Mutating a minibinder against RPM1

The target was the disease resistance protein RPM1 from Vigna.

Target sequence: MDSLKGALGGNPCLRSLWIGKMDAECFPNEGLLPLSLTSLAISHCRNLKELDYKGLHQLSSLKTLSLCLCSNLQCLPEEGLPKSVSYLEIGECPLLKERCQKEGGKDWKKIAHIVTVKIW

Starting binder sequence: DFFFFLEYDNNLIFFHEEDDKKFVFHFKKDKKTGKWKLISGYFNGKKVKEAKLYSKDGKFIIKFTFDNKPYVFEYYKGKYSFNISDIEN

In silico complex, binder last:
Amino acid sequence: MDSLKGALGGNPCLRSLWIGKMDAECFPNEGLLPLSLTSLAISHCRNLKELDYKGLHQLSSLKTLSLCLCSNLQCLPEEGLPKSVSYLEIGECPLLKERCQKEGGKDWKKIAHIVTVKIW
Amino acid sequence: DFFFFLEYDNNLIFFHEEDDKKFVFHFKKDKKTGKWKLISGYFNGKKVKEAKLYSKDGKFIIKFTFDNKPYVFEYYKGKYSFNISDIEN
């Protein structure tokens, strides 16, 4: 995480971040990600249990969110995702996949408005 | 293990740490040629003088030589592979 914080440090132009094999149980910390960010991909984070709404809600430029191979990611934030998100990919996240099913998924209401949703 | 990839403007930064292998590569796209140029690169703390980045269909391939051995590192859809390559052009 220190290497990531150093690389992010005061970069107001950052557009895309792809992070993998992070040991954190909750991500992102409030204030970690710059407001310019348009794309966030998280993959192979086996310990990740939840997304932190406090770290996401201010990302008004975020268009693309991709979550792949996060086997313990349980649900989307109760408050939902930033309203700017127009592309959501959920791949090989079995717990989250179940919650986001159109028929009966408890988190479906959180993503029903998103233009493009790919779940696999 | 831990990796991240940052993109801003025409810059790409790759960080990868796996067991006792660590690299950090910074590439910048030359707007005139469309090719990625190595700005700085380190493998296990030692400077890498030459490396190439290729991108195709959402896949990133980094090729470099360290200690006279060729390496290939690939990223695709959250997956990666790292090999000592004996395959030349």

All structures and effects described here were computed, with each mutation judged by comparing predicted interfaces rather than by experiment.

The first variant, F4I/E7T, altered the binder's first strand. F4 had packed against target S3, L4, A7 and I19, while E7 had made backbone hydrogen bonds to target R15 and S16. Predicted affinity fell sharply, and the starting design remained the parent. No reliable complex emerged. Losing the ring may have left a hydrophobic patch underfilled, though the two mutations could not be separated.

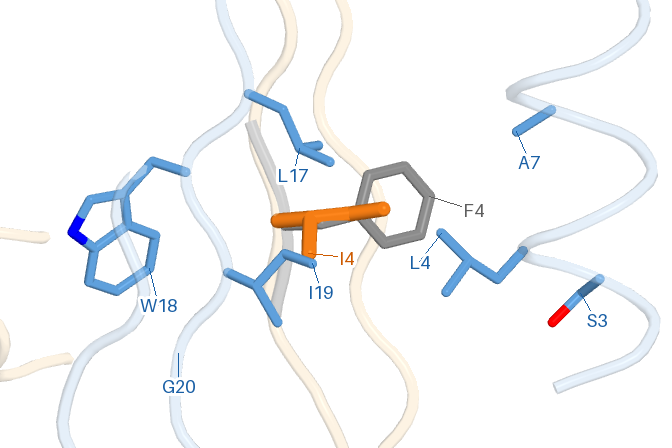
F4I beside target S3, L4, A7 and I19, with the old side chain gray, the new one orange and target residues blue. Here and below, any dashes link polar atoms that lie close in one sampled model; a bond that most other predictions lack is treated as absent in the text.

F15V replaced a second-strand ring that had rested on target S3. This variant was a much better predicted binder and became the parent. V15 only grazed that serine, but binder E17 now hydrogen-bonded to it, binder Y8 hydrogen-bonded to target N11, and binder F60 met target W18. The smaller side chain probably let neighboring residues settle against the target.

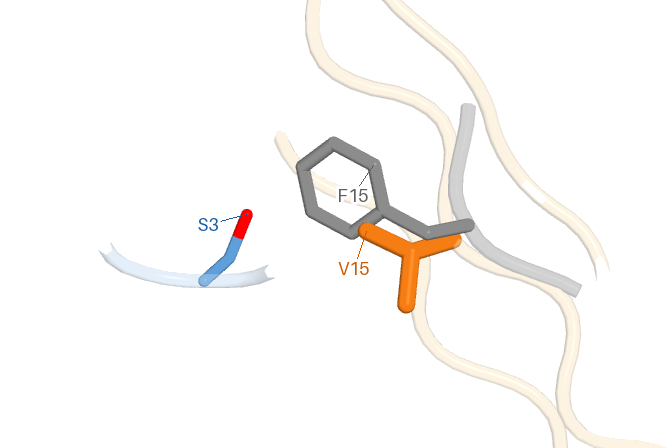
F15V near target S3.

F4D/Y75S changed the ring lying on target L4, A7 and I19, along with a tyrosine that had packed on target W18. It scored far below the parent and was discarded. Its placement was uncertain, plausibly because a charge had entered a nonpolar patch while the tryptophan lost an aromatic partner.

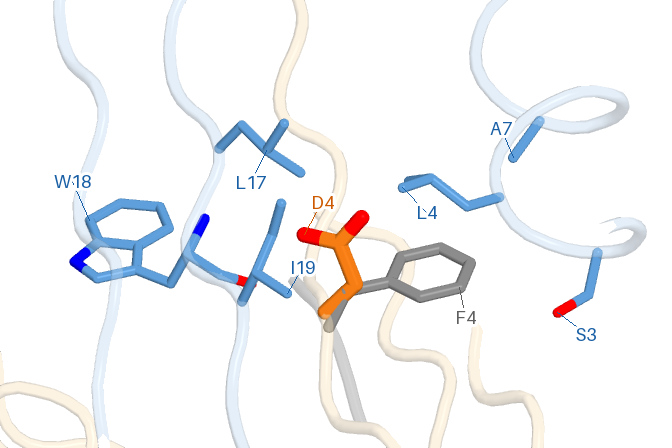
F4D laid onto the earlier design's pose, near target S3, L4, A7 and I19.

In E17Y/F60Q, the original residues had hydrogen-bonded to target S3 and packed on target W18, respectively. Predicted affinity was lower, so the parent stayed. Both replacements kept those partners, but binder F2 left target L4, and binder K79 lost its salt bridge to target E92. These indirect losses may have mattered more than the local changes.

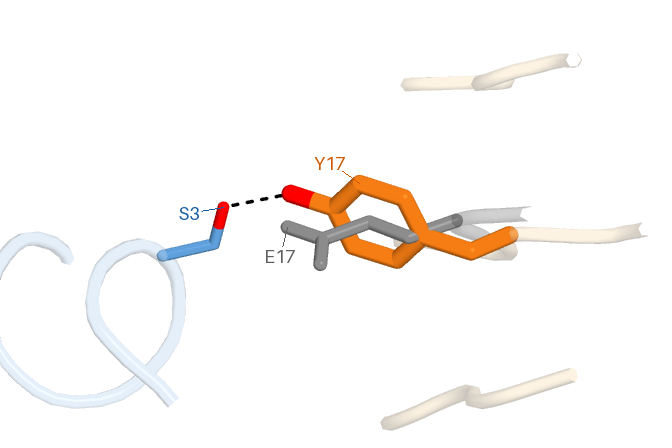
E17Y beside target S3.

The single mutation K79L replaced the lysine that paired with target E92. It was expected to reduce affinity greatly and was not kept. Leucine packed on target L69, while binder F2 lost target L4, I19 and M22. The new hydrophobic contact apparently could not make up for the charge pair and the packing lost elsewhere.

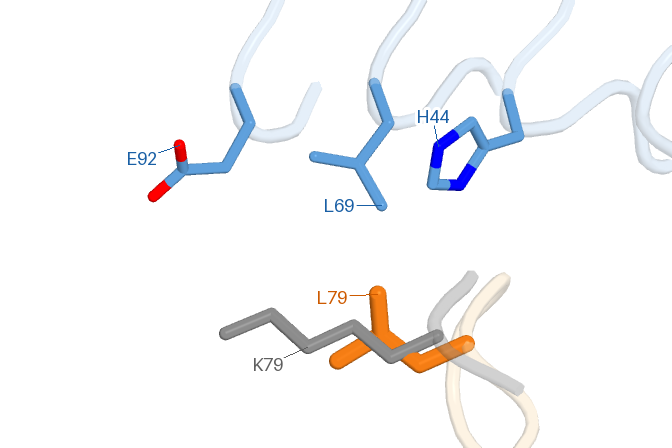
K79L among target H44, L69 and E92.

L6Y/E7Q changed a leucine lying against target A7, L14 and L17, and the glutamate whose backbone paired with target R15 and S16. The result was a poorer predicted binder, and it was set aside. Those contacts survived and Q7 reached target W18, but binder Y8 lost its hydrogen bond to target N11. The bulkier residue at position 6 may have nudged the end of the strand.

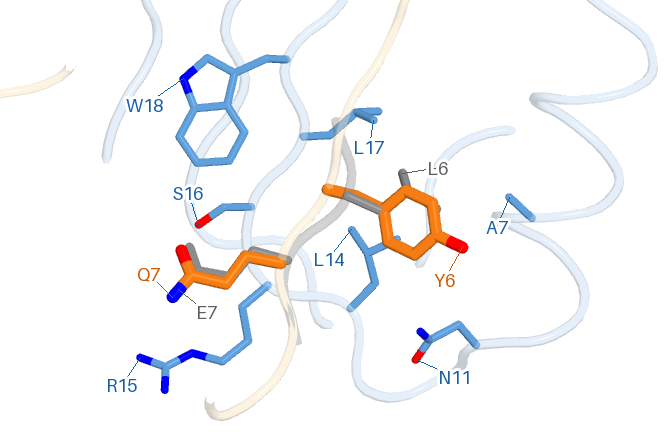
L6Y/E7Q with target A7, L14, R15, S16, L17 and W18.

Next came Y8L/K22N. Y8 had both packed on and hydrogen-bonded to target N11, whereas K22 had only brushed target S3. Predicted affinity fell steeply, leaving the parent in place. The binder had no dependable position on the target. Since tyrosine had made the more substantial contacts, its loss was the likelier cause.

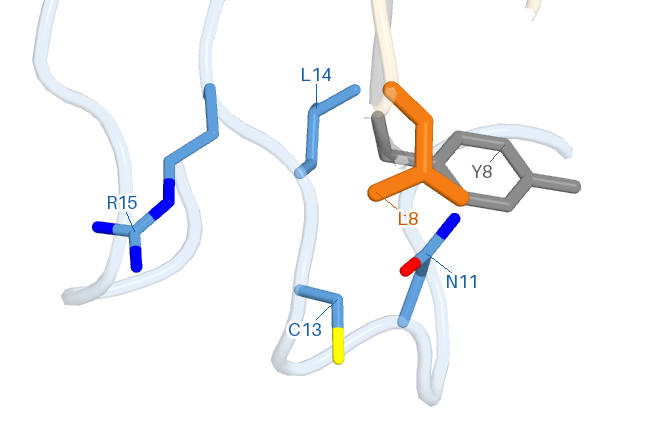
Y8L near target N11, C13, L14 and R15.

Y8F/K22E changed the same two residues, which faced target N11 and S3 in the parent. This variant scored below the parent and was dropped. F8 packed on target N11 and L14 without a hydrogen bond, E22 had no lasting contact, and binder F2 lost packing. Keeping a ring may have preserved the docking without fully substituting for tyrosine.

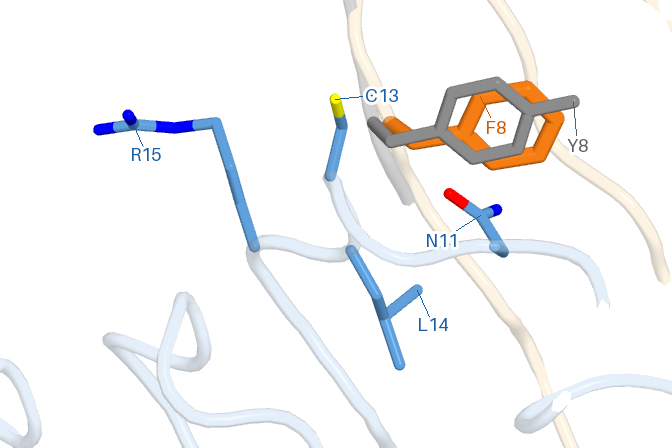
Y8F near target N11, C13, L14 and R15.

F3L/I13K combined mutations at a residue that had packed on target G20 and paired with its backbone, and at one on the fringe of target N11. Predicted affinity was far lower, and neither mutation was retained. The complex could not be modelled with confidence. A flat ring may suit the surface over glycine better than leucine does, although the added lysine could also have interfered.

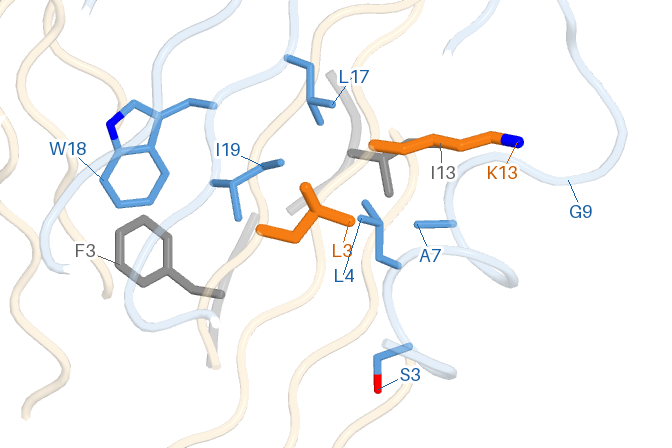
F3L/I13K with target residues including S3, L4, A7, W18 and I19.

In the parent of F5K/E17L, F5 had packed on target W18 and hydrogen-bonded to its backbone, and E17 had hydrogen-bonded to target S3. The variant was a much poorer predicted binder and was rejected. No convincing arrangement was found, perhaps because the tryptophan lost a ring to lie against just as the serine lost its polar partner.

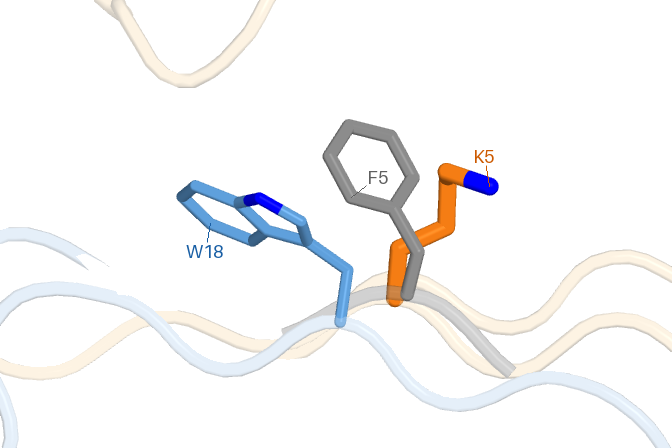
F5K beside target W18.

F3I/K77R replaced the ring over target G20 and a loop lysine that had lightly touched target C68 and W120. The pair was expected to reduce affinity substantially and went no further. I3 kept the backbone bond and packed on target W18, while R77 formed a salt bridge with target E89. However, packing on target G20 vanished, binder D1 lost its salt bridge to target K21, and binder F2 lost target L4 and I19. Branched isoleucine may have seated the start of the strand less well.

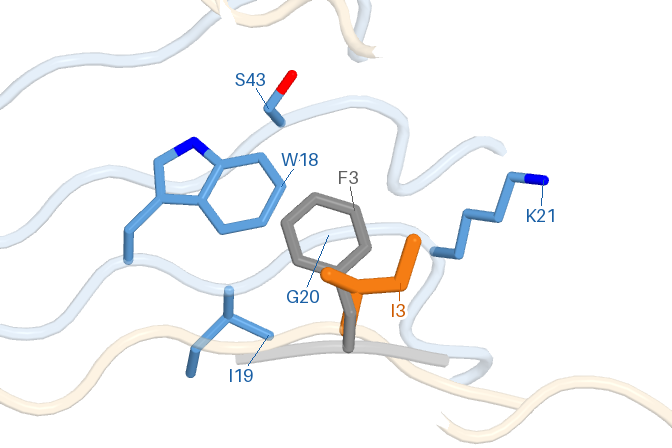
F3I near target W18, I19, G20 and K21.

F3Y/N68G again changed the residue on target G20, together with a loop asparagine that had no consistent target contact. Predicted affinity rose, and this variant became the parent. Y3 retained the backbone bond and packed across target W18, G20 and K21. Binder K79 exchanged its salt bridge for contacts with target E89 and W120, so that charge pair was evidently not indispensable. Broader aromatic packing was a plausible source of the gain, but glycine might also have eased the loop.

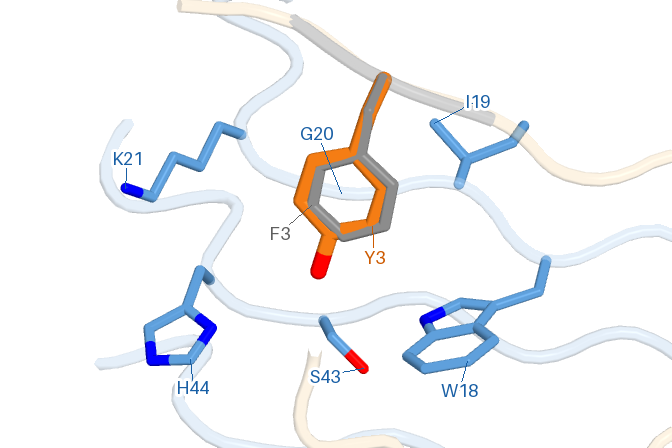
F3Y near target W18, I19, G20 and K21.

F5M/Y76L replaced two aromatic residues, the first packed on target W18 and the second lightly touching target W18 and S43. It scored well below the new parent and was abandoned. M5 kept the backbone bond and packing, L76 made no persistent contact, and binder D1 left target K21. Flexible methionine may have supported the tryptophan less firmly than a ring, though neither mutation was tested alone.

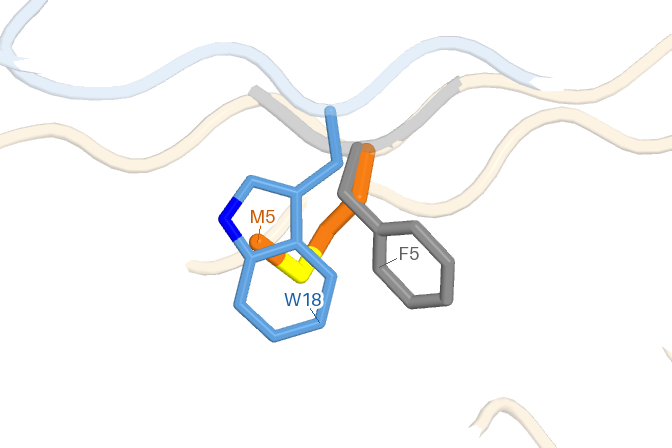
F5M beside target W18.

Y80E changed a residue that, in this parent, had packed on target E89, K118 and W120 and made backbone hydrogen bonds to target Y87 and E89. Predicted affinity fell greatly, and the tyrosine was retained. E80 kept only the backbone bond to target E89, and neighboring binder S81 lost hydrogen bonds. The likely costs were lost ring packing and a negative charge beside a target glutamate.

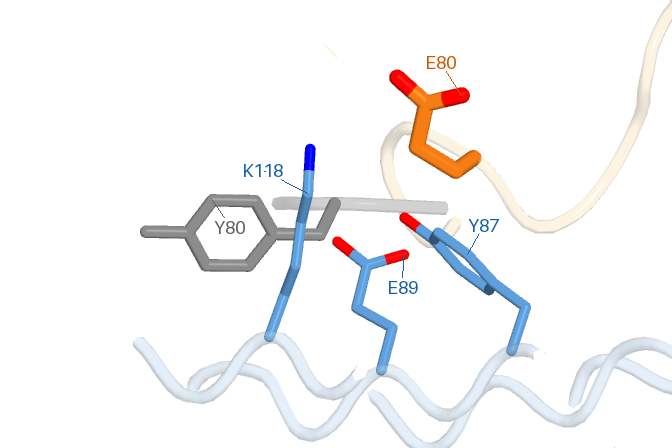
Y80E near target Y87, E89 and K118, with the old binder laid onto the new pose.

D9P/T65S altered a loop residue and a strand residue, neither of which had been in regular contact with the target. The combination was expected to enhance affinity and was adopted as the parent. The binder shifted: P9 skimmed target C13 and R15, binder E7 packed on target R15 and S16, and binder Y3 traded target W18 and K21 for I19. S65 stayed clear of the target. Proline may have stiffened the turn after the first strand, but its contribution was not isolated.

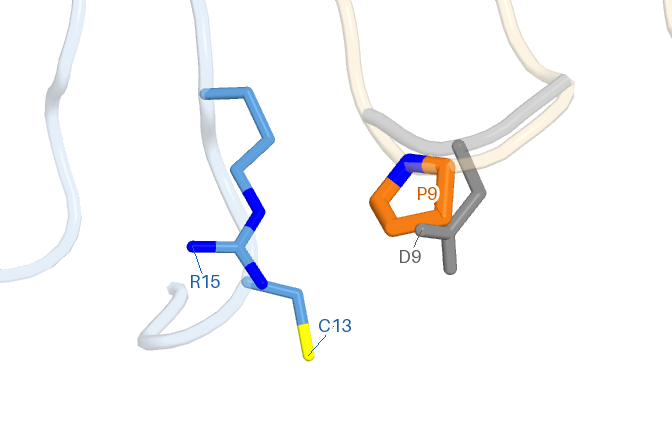
D9P near target C13 and R15.

F25L/Y42F likewise changed two strand residues without stable target contacts. Predicted affinity was much lower, and the parent was kept. The replacements also stayed off the target, while binder E7 lost packing on target R15 and W18. The contacts explained little, and a disturbance within the binder's own fold was one possibility.

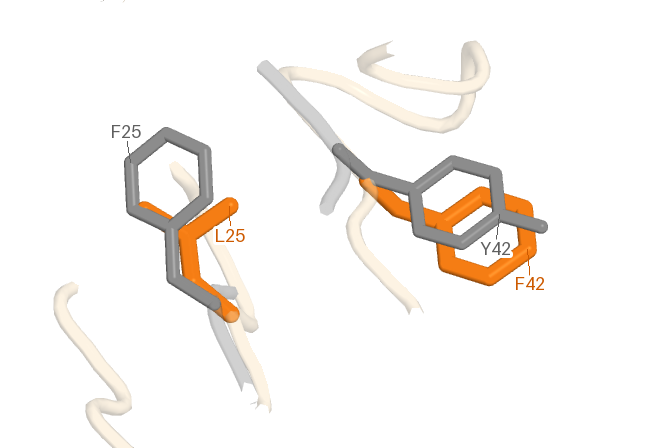
F25L/Y42F, with no target residue close enough to be drawn.

Y8F, on its own, removed the hydroxyl from a tyrosine that now packed on target N11 without hydrogen-bonding to it. The variant was a far poorer predicted binder and was not carried forward. F8 added packing on target L14, but salt bridges from binder D1 to target K21 and from binder K77 to target E89 disappeared. The hydroxyl therefore seemed to matter even without a direct bond, perhaps by influencing how the strand sat.

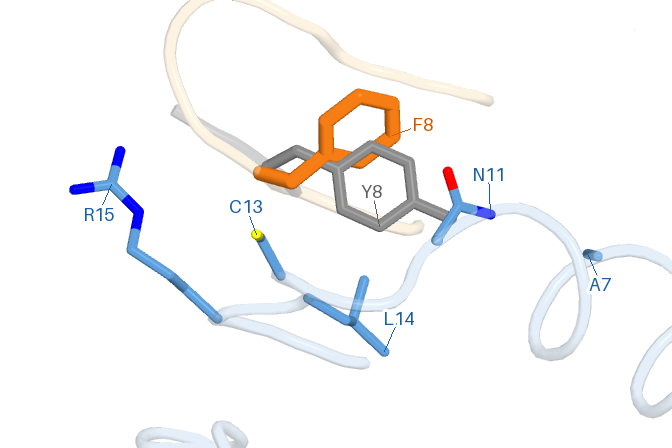
Y8F near target A7, N11, C13, L14 and R15.

The best design carried F3Y/D9P/F15V/T65S/N68G. It scored far above the starting binder, and its interface was predicted with confidence.

Final binder sequence: DFYFFLEYPNNLIFVHEEDDKKFVFHFKKDKKTGKWKLISGYFNGKKVKEAKLYSKDGKFIIKFSFDGKPYVFEYYKGKYSFNISDIEN

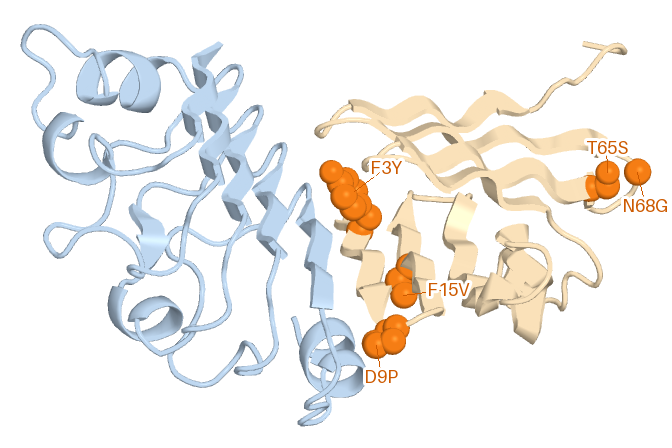
The final complex, with the target pale blue, the binder pale orange and side chains differing from the start as orange spheres.

For this target, the predictions favored a binder strand paired with the target backbone from R15 to G20, through binder positions 3, 5 and 7. The preferred side chains were tyrosine at 3 over target G20, phenylalanine at 4 against target L4, A7 and I19, and phenylalanine at 5 on target W18, which binder F60 and Y75 also contacted. Binder L6 lay against target A7 and L14, and E7 hydrogen-bonded to target S16. Much of this evidence came from paired mutations. Single mutations more directly supported tyrosine at 8 by target N11, a small valine at 15, lysine at 79 and tyrosine at 80.

Around this core, the final model paired binder D1, K77 and K79 with target K21, E89 and E92, respectively, and placed binder Y80 on target K21. The predictions argued against replacing the first strand's rings with aliphatic or charged residues, removing the hydroxyl at 8, or introducing an acid at 80. They also cautioned against assuming that residues away from the interface were free to change.